Researcher: A lone tyrosine sits on a strand of our target, an integral membrane protein from Actinomycetes, beside an alanine-rich helix. A 90-residue minibinder is modelled against that surface.

The target sequence, possibly a single domain: MIFVALAALASPLVFPRSTPAPADAPAIIYWRPGCPFCMRLRATLGRTGRKAHWIDIWSDPDAAAAVRAVANGNETVPTVILAGVPHVNPDPLWLRRELAAA

The starting binder: MSLQELFDKVMEIGRRRFGPKMNPEKLHSSISLALFPDEKLSSEDRRRAVKHFLRLMARHEHGLSEEEVREMEREIDEVFDEWEREQRRQ

A model of the two together, with the target as the first chain:
């Protein structure tokens, strides 16, 4: 019962997983399906995550190369580029504050 | 051709393709992330990273069509091909 209700609350209808970010979005967030840290980040950001452009690196080899360029050659996710500065696996509360202030 | 000259050529492509509304600081930082990583990166990964960042800017900030993006990517490939050839001679 409780798990079903929580799953419904996490659905795209209640908790949009991804929407097109505005053209001037302040952050790029690289993620992949099944990444626990990525899911934690998305949940913590909530609506502020709409201020970022979310890119699935498993579906985009060029995005994976971009992550390798900023994450010491690894495909480490979540990786965030905020105002041109890379942050590998940043603190979700810190990022929430940064996006809210942008 | 040095890595700095490669950077300059890629910057020129972006300036020309994105036009007068282009934000030069954003273009500079995006290309810098791809070309000057902290860790050694293969020529292929640098090329892919440049294409990735510029495609994002082209499609989402400057409204370039898919055809225009592919033309830009061809120019990027030509510059990288030239750079790689000269690295092999040296």
């Amino acid at each position: 019962m409780i798990f079903v209700a929580l799953a419904a609350l996490a659905s795209p209808l209640v908790f949009p997983r991804s929407t097109p970010a505005p053209a001037d979005a302040p952050a790029i967030i690289y993620w992949r399906p099944g990444c626990p840290f990525c899911m934690r980040l998305r949940a913590t950001l909530g609506r502020t995550g709409r201020k970022a452009h979310w890119i699935d690196i498993w579906s985009d080899p060029d995005a994976a190369a971009a992550v390798r360029a900023v994450a010491n050659g690894n495909e480490t996710v979540p990786t965030v580029i905020l105002a041109g500065v890379p942050h590998v696996n940043p603190d979700p509360l810190w990022l929430r504050r940064e996006l809210a202030a942008a | 051709m040095s890595l700095q000259e490669l950077f300059d050529k890629v910057m020129e492509i972006g300036r020309r393709r994105f036009g007068p509304k282009m934000n030069p600081e954003k273009l500079h930082s995006s290309i810098s992330l791809a070309l000057f990583p902290d860790e050694k990166l293969s020529s292929e990964d640098r090329r892919r990273a440049v294409k990735h960042f510029l495609r994002l800017m082209a499609r989402h900030e400057h409204g370039l069509s898919e055809e225009e993006v592919r033309e830009m990517e061809r120019e990027i490939d030509e510059v990288f091909d030239e750079w790689e050839r000269e690295q092999r001679r040296q």

Modeller: That tyrosine is the target's Y30. Every structure here, and every verdict on whether binding rises, falls or holds, is computed rather than measured. Each variant is built on the running best and compared with it.

Researcher: Take H52R, in the binder's third helix. The histidine hydrogen-bonds to the target's Y30 and rests against I55, D62, A63 and A66.

Modeller: The variant is predicted to bind much more weakly and is dropped. It has no reliable placement on the target. Arginine could in principle pair with D62, but its long chain probably cannot reproduce the fit and hydrogen bond of a compact ring.

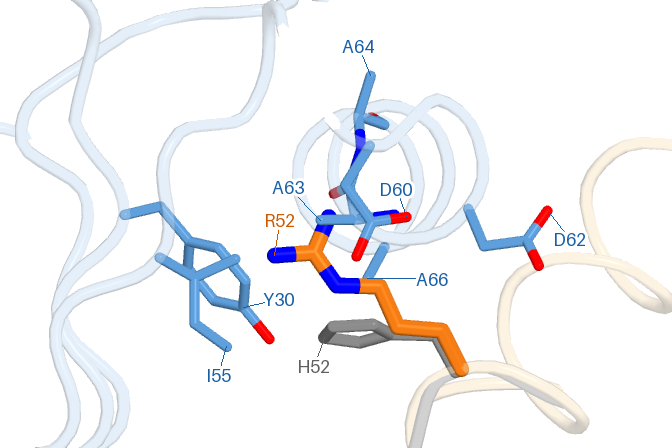
H52R laid onto the earlier pose near target Y30, I55, D62 and A66, with the old side chain gray, the new one orange and target residues blue. Each close-up shows one of several predicted models, with close polar atoms joined by dashes; only those that persist from model to model count as bonds in the text.

Researcher: What about L33I, in the second helix? The leucine lies against the target's V70 and P86.

Modeller: Predicted binding is far weaker, with no dependable pose, so leucine stays. Isoleucine is just as hydrophobic but branches closer to the backbone, which suggests that shape matters here.

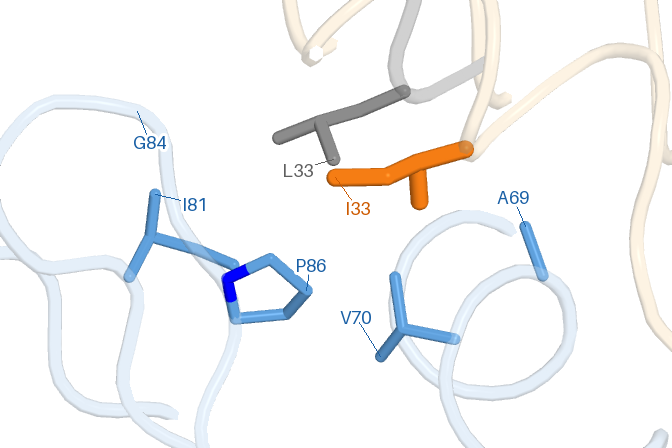
L33I beside target V70, I81, G84 and P86.

Researcher: And S29D/L56M? The binder's S29, in the second helix, grazes target G84, while L56, in the third, meets the target's strand residues I28 and I55.

Modeller: This pair is predicted to bind more weakly and is set aside. Its placement is uncertain. Aspartate may sit poorly near the backbone at G84, or flexible methionine may fill leucine's space less well; the effects cannot be separated.

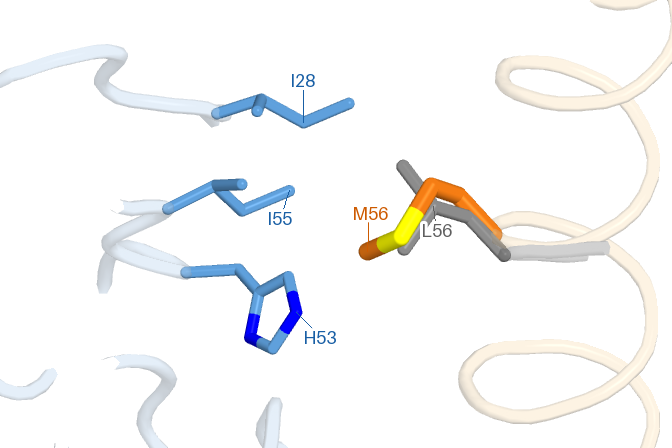
The L56M replacement of S29D/L56M, with target I28, H53 and I55.

Researcher: How does S29A fare, at that same light contact with target G84?

Modeller: Predicted binding is about unchanged, and the running best keeps serine. Alanine makes no lasting contact with the target, so the hydroxyl seems to contribute little.

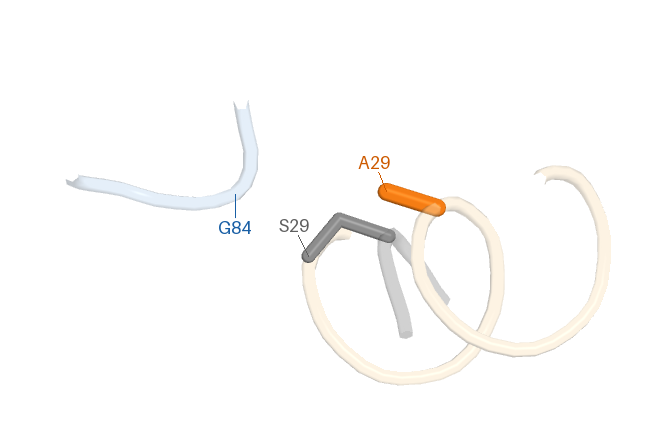
S29A next to target G84.

Researcher: Consider L33F/R48N. L33 touches target V70 and P86. R48, in the third helix, lies along target D62 and A65 and forms a salt bridge with D62.

Modeller: The combination is predicted to bind far more weakly and is discarded. No trustworthy pose emerges. Phenylalanine may be too bulky, and asparagine is short and uncharged, so either could be responsible.

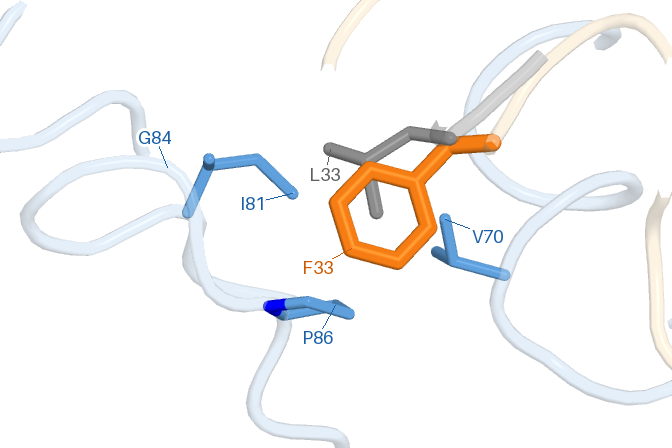
The L33F replacement of L33F/R48N, with target V70, I81, G84 and P86.

Researcher: What does D45A do? This third-helix aspartate touches the target's A65 and forms a salt bridge with its R68.

Modeller: Much weaker binding is predicted, so aspartate remains. The binder cannot be placed with confidence. A methyl group offers nothing to the arginine's charge, and losing that pairing is the likely cost.

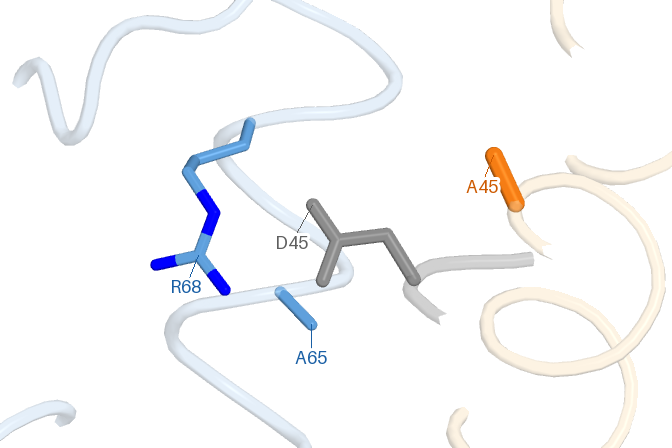
D45A opposite target A65 and R68.

Researcher: Then P37I, in the second helix, where proline rests on the target's A69?

Modeller: It is predicted to bind much more tightly and becomes the running best. Isoleucine contacts target V70 instead, while the binder's E39 loses its contact with target N72. A larger hydrophobic side chain plausibly covers the valine better, and removing proline restores a backbone NH, which may steady the helix.

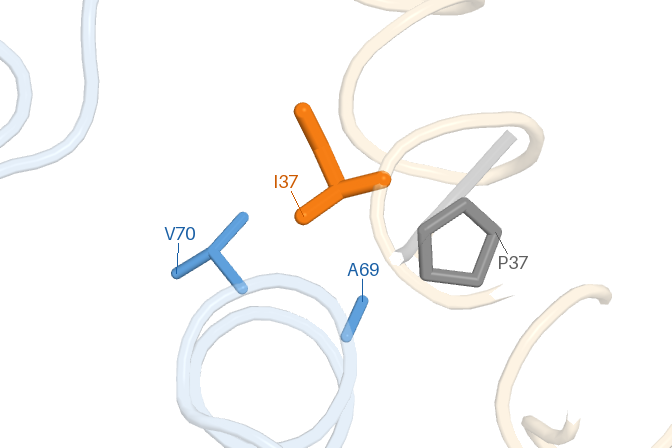
P37I with target A69 and V70.

Researcher: On that design, what about L56N? The leucine now lies against the target's I55.

Modeller: This variant is predicted to bind much more weakly and goes no further. Its pose is unreliable. Asparagine roughly keeps leucine's outline, but a polar amide is probably a poor partner for a hydrophobic strand surface.

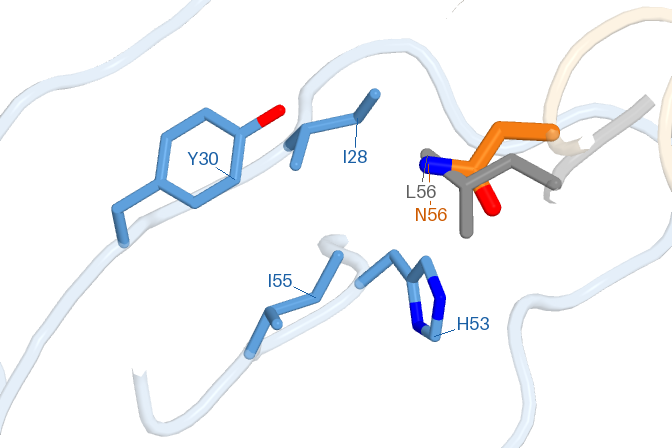
L56N facing target I28, Y30, H53 and I55.

Researcher: And R48Y, replacing the arginine that touches target A65 and pairs with D62?

Modeller: Predicted binding weakens sharply, leaving no credible pose, and arginine is retained. Tyrosine has bulk but no positive charge. Asparagine lacks that charge too, so both variants are consistent with a need for the salt bridge, though only this one isolates the position.

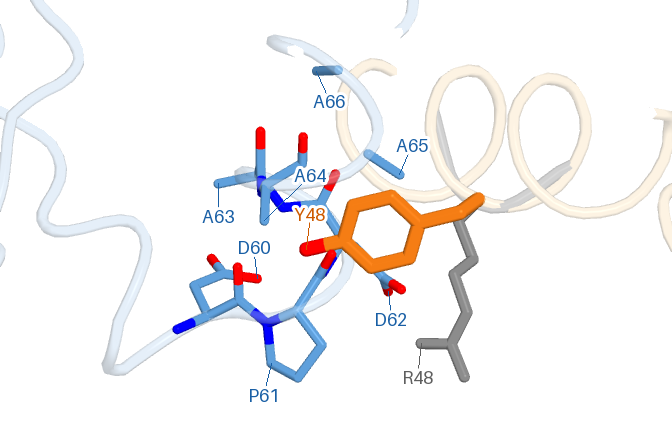
R48Y laid onto the earlier pose, near target P61, D62, A65 and A66.

Researcher: What happens with A49S? The alanine, in the third helix, sits against the target's A66.

Modeller: The serine version is predicted to bind far more weakly, so it is left behind. It finds no settled position. Where two helices meet through methyl groups, a hydroxyl may be buried without a partner, and serine also favors a helix less than alanine does.

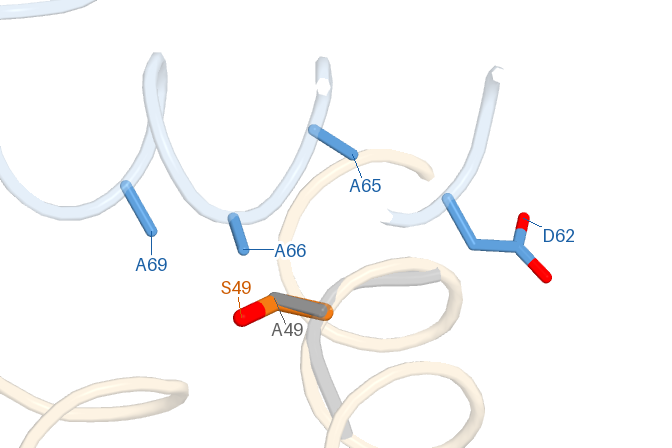
A49S laid onto the earlier pose, with target D62, A65, A66 and A69.

Researcher: Take K26E/L56M. K26, in the second helix, brushes the target's loop residues A23 and D24, and L56 contacts target I55.

Modeller: Together they are predicted to bind much more weakly, and neither is kept. The pose is uncertain. Glutamate could repel D24, but methionine also appears in the earlier pair with weaker predicted binding, so the charge reversal cannot take the blame alone.

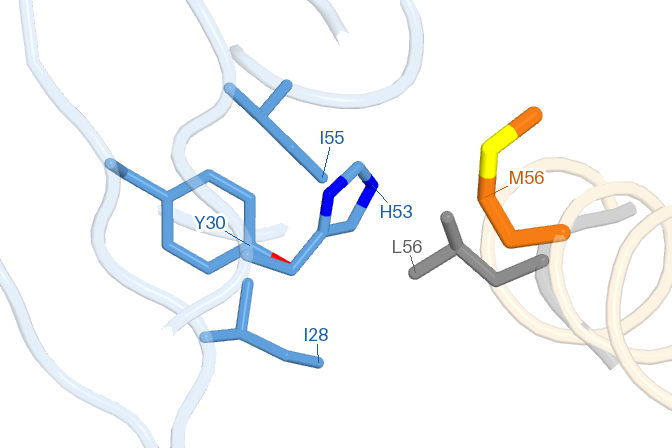
The L56M replacement of K26E/L56M laid onto the earlier pose, near target I28, Y30, H53 and I55.

Researcher: What of L41A, in the loop between the second and third helices? Leucine covers the target's R68 and A69.

Modeller: Weaker binding is predicted, and leucine stays. Alanine has no persistent target contact, and other contacts shift: binder L33 trades target V70 for G84, binder I37 reaches P86, and binder R48 reaches P61. These apparently fail to make up for the surface leucine covers.

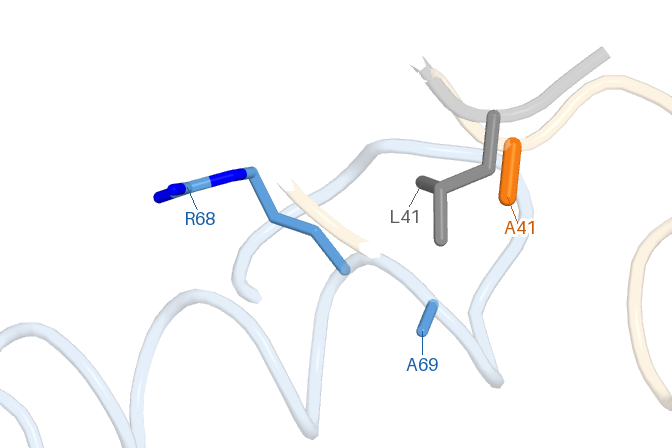
L41A beside target R68 and A69.

Researcher: How about L33N/D38N? In the running best, L33 touches target V70, I81 and P86. The loop residue D38 only skims target R68, A69, N72 and G73.

Modeller: This variant is predicted to bind more tightly, and both replacements enter the running best. N33 keeps V70 and P86, gives up I81, and hydrogen-bonds to the target's backbone at G84. N38 skims the same residues as before, and binder I37 gains target P86. Asparagine branches at the same carbon as leucine, without isoleucine's early branch or phenylalanine's bulk, so it may preserve the fit while adding a hydrogen bond. No variant separates its effect from that of D38N, though.

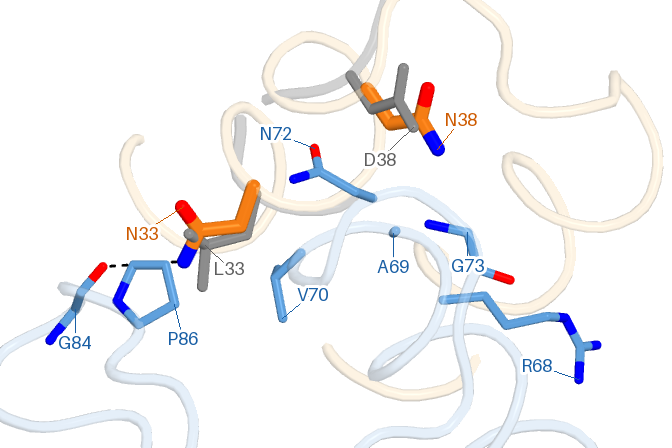
L33N/D38N with target R68, A69, V70, N72, G73, G84 and P86.

Researcher: And I31V, a second-helix position with no regular target contact?

Modeller: It is predicted to bind about as tightly, so isoleucine remains. Valine also stays clear of the target, although binder L56 picks up target I28. Losing one carbon away from the interface seems to matter little.

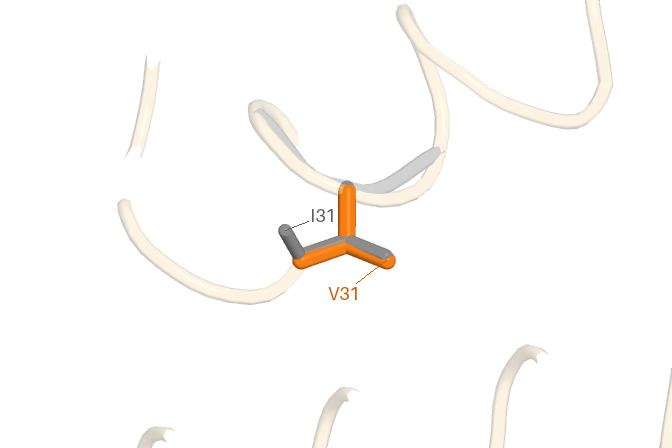
I31V, with the old binder laid onto the new pose and no target residue close enough to draw.

Researcher: What does A49G do to the alanine resting against target A66?

Modeller: It brings a large predicted loss of binding and is not adopted. There is no convincing pose. Glycine removes the contacting methyl and tends to loosen helices. Together with the serine result, this suggests the position needs a small, nonpolar helix former.

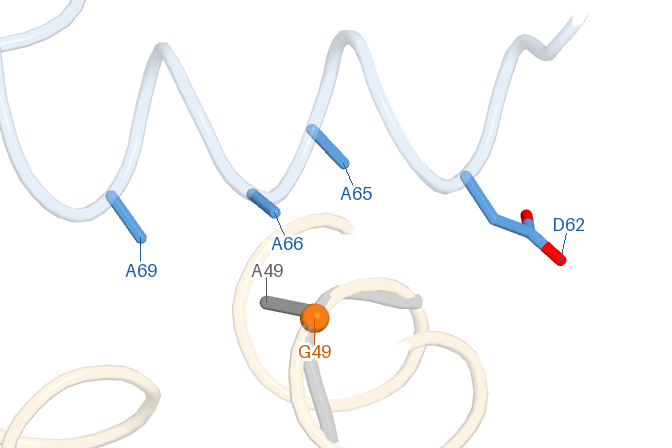
A49G laid onto the earlier pose, opposite target D62, A65, A66 and A69.

Researcher: Consider H52Y/L56A. H52 hydrogen-bonds to target Y30 and touches D62, A63 and A66, while L56 meets target I55.

Modeller: The pair is predicted to bind far more weakly and is rejected. Its position on the target is unresolved. Tyrosine may overfill histidine's space, and alanine may leave a gap over I55; either or both could matter.

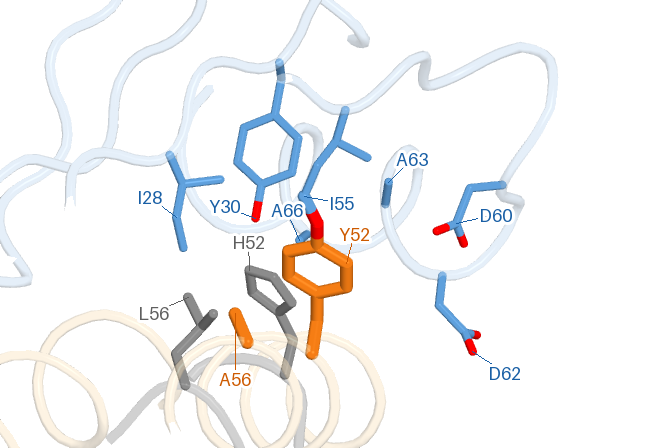
H52Y/L56A with target I28, Y30, I55, D62, A63 and A66.

Researcher: And D45G, at the aspartate that touches target A65 and pairs with R68?

Modeller: With glycine, predicted binding is much weaker and the pose is doubtful, so aspartate stays. Glycine may destabilize the helix, but helix-friendly alanine fares poorly too. The missing salt bridge is the likelier shared cause.

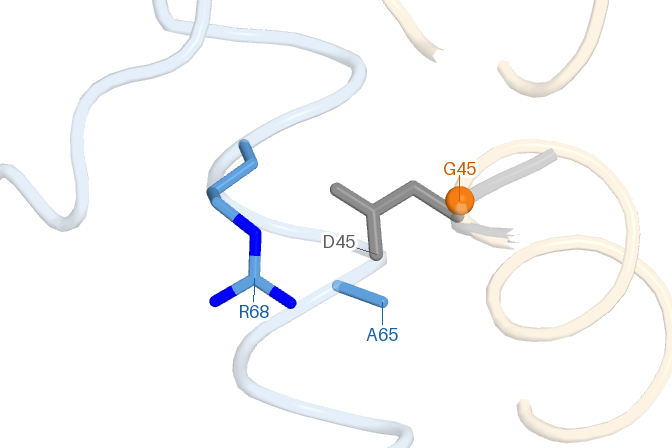
D45G laid onto the earlier pose, near target A65 and R68.

Researcher: What about H52Y/L56M? Again the histidine bonds to target Y30 amid D62, A63 and A66, and the leucine lies on target I55.

Modeller: This combination is predicted to bind much more weakly, and the running best stands. No firm pose is found. Keeping a sizeable hydrophobic residue at 56 does not rescue the tyrosine variant, but methionine is itself suspect, so neither replacement can be singled out.

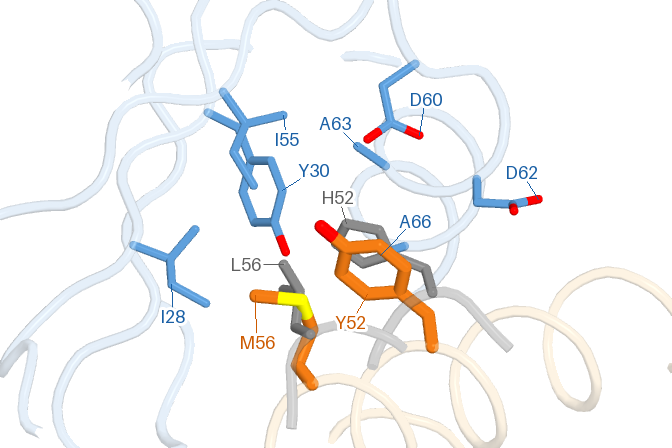
H52Y/L56M among target I28, Y30, I55, D62, A63 and A66.

Researcher: Then E68R, in the binder's fourth helix, where the glutamate has no sustained target contact?

Modeller: It is predicted to bind more tightly and is carried forward. The new arginine makes no sustained contact either. Binder L56 gains target I28, and binder H60 loses target A21. I31V gains the same I28 contact with no predicted benefit, so the contacts do not explain this result.

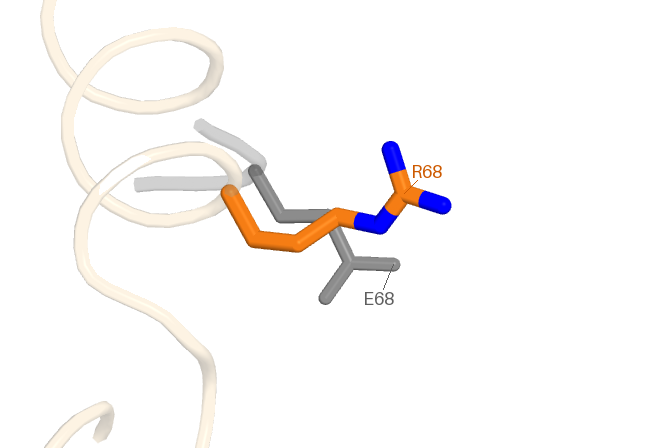
E68R, with no target residue close enough to draw.

Researcher: Which design is best overall?

Modeller: The one carrying L33N/P37I/D38N/E68R. It has a confidently modelled interface and is predicted to bind much more tightly than the starting binder.

Its sequence: MSLQELFDKVMEIGRRRFGPKMNPEKLHSSISNALFINEKLSSEDRRRAVKHFLRLMARHEHGLSEERVREMEREIDEVFDEWEREQRRQ

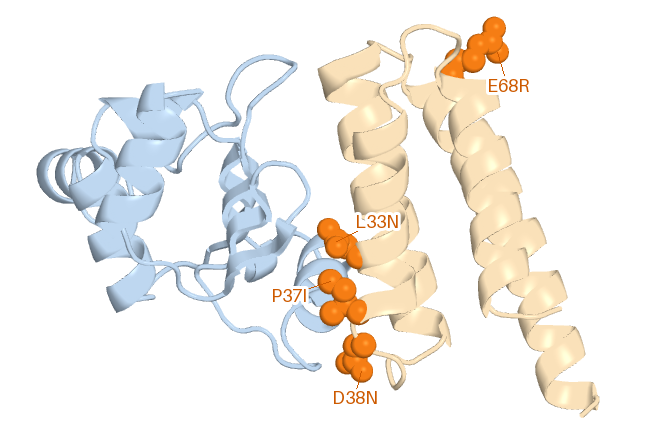
The final complex, with the target pale blue, the binder pale orange and the side chains that differ from the start as orange spheres.

Researcher: So what does this target want from a binder?

Modeller: The predictions favor a close-fitting third helix with charged anchors: aspartate at binder position 45 for the target's R68, and arginine at 48 for its D62. They favor alanine at 49 against target A66, histidine at 52 to hydrogen-bond with target Y30, and leucine at 56 over target I28 and I55. Binder F53 and H60 also touch the target, at A66 and H53 respectively, but are untested.

Alongside that helix, they favor leucine at 41 over target R68 and A69, and isoleucine rather than proline at 37 over V70 and P86. Asparagine at 33, bonding to the target's G84 backbone, is favored together with asparagine at 38. Arginine at binder position 68 is preferred for reasons that remain unclear, while small changes at 29 and 31 look neutral.

They argue against removing either salt bridge, putting serine or glycine at 49, lengthening 52 to arginine, making 56 polar, trimming 41 to alanine, or using isoleucine at 33. In the final model the binder's E61 lies close to the target's D24, a possible repulsion that no variant tests.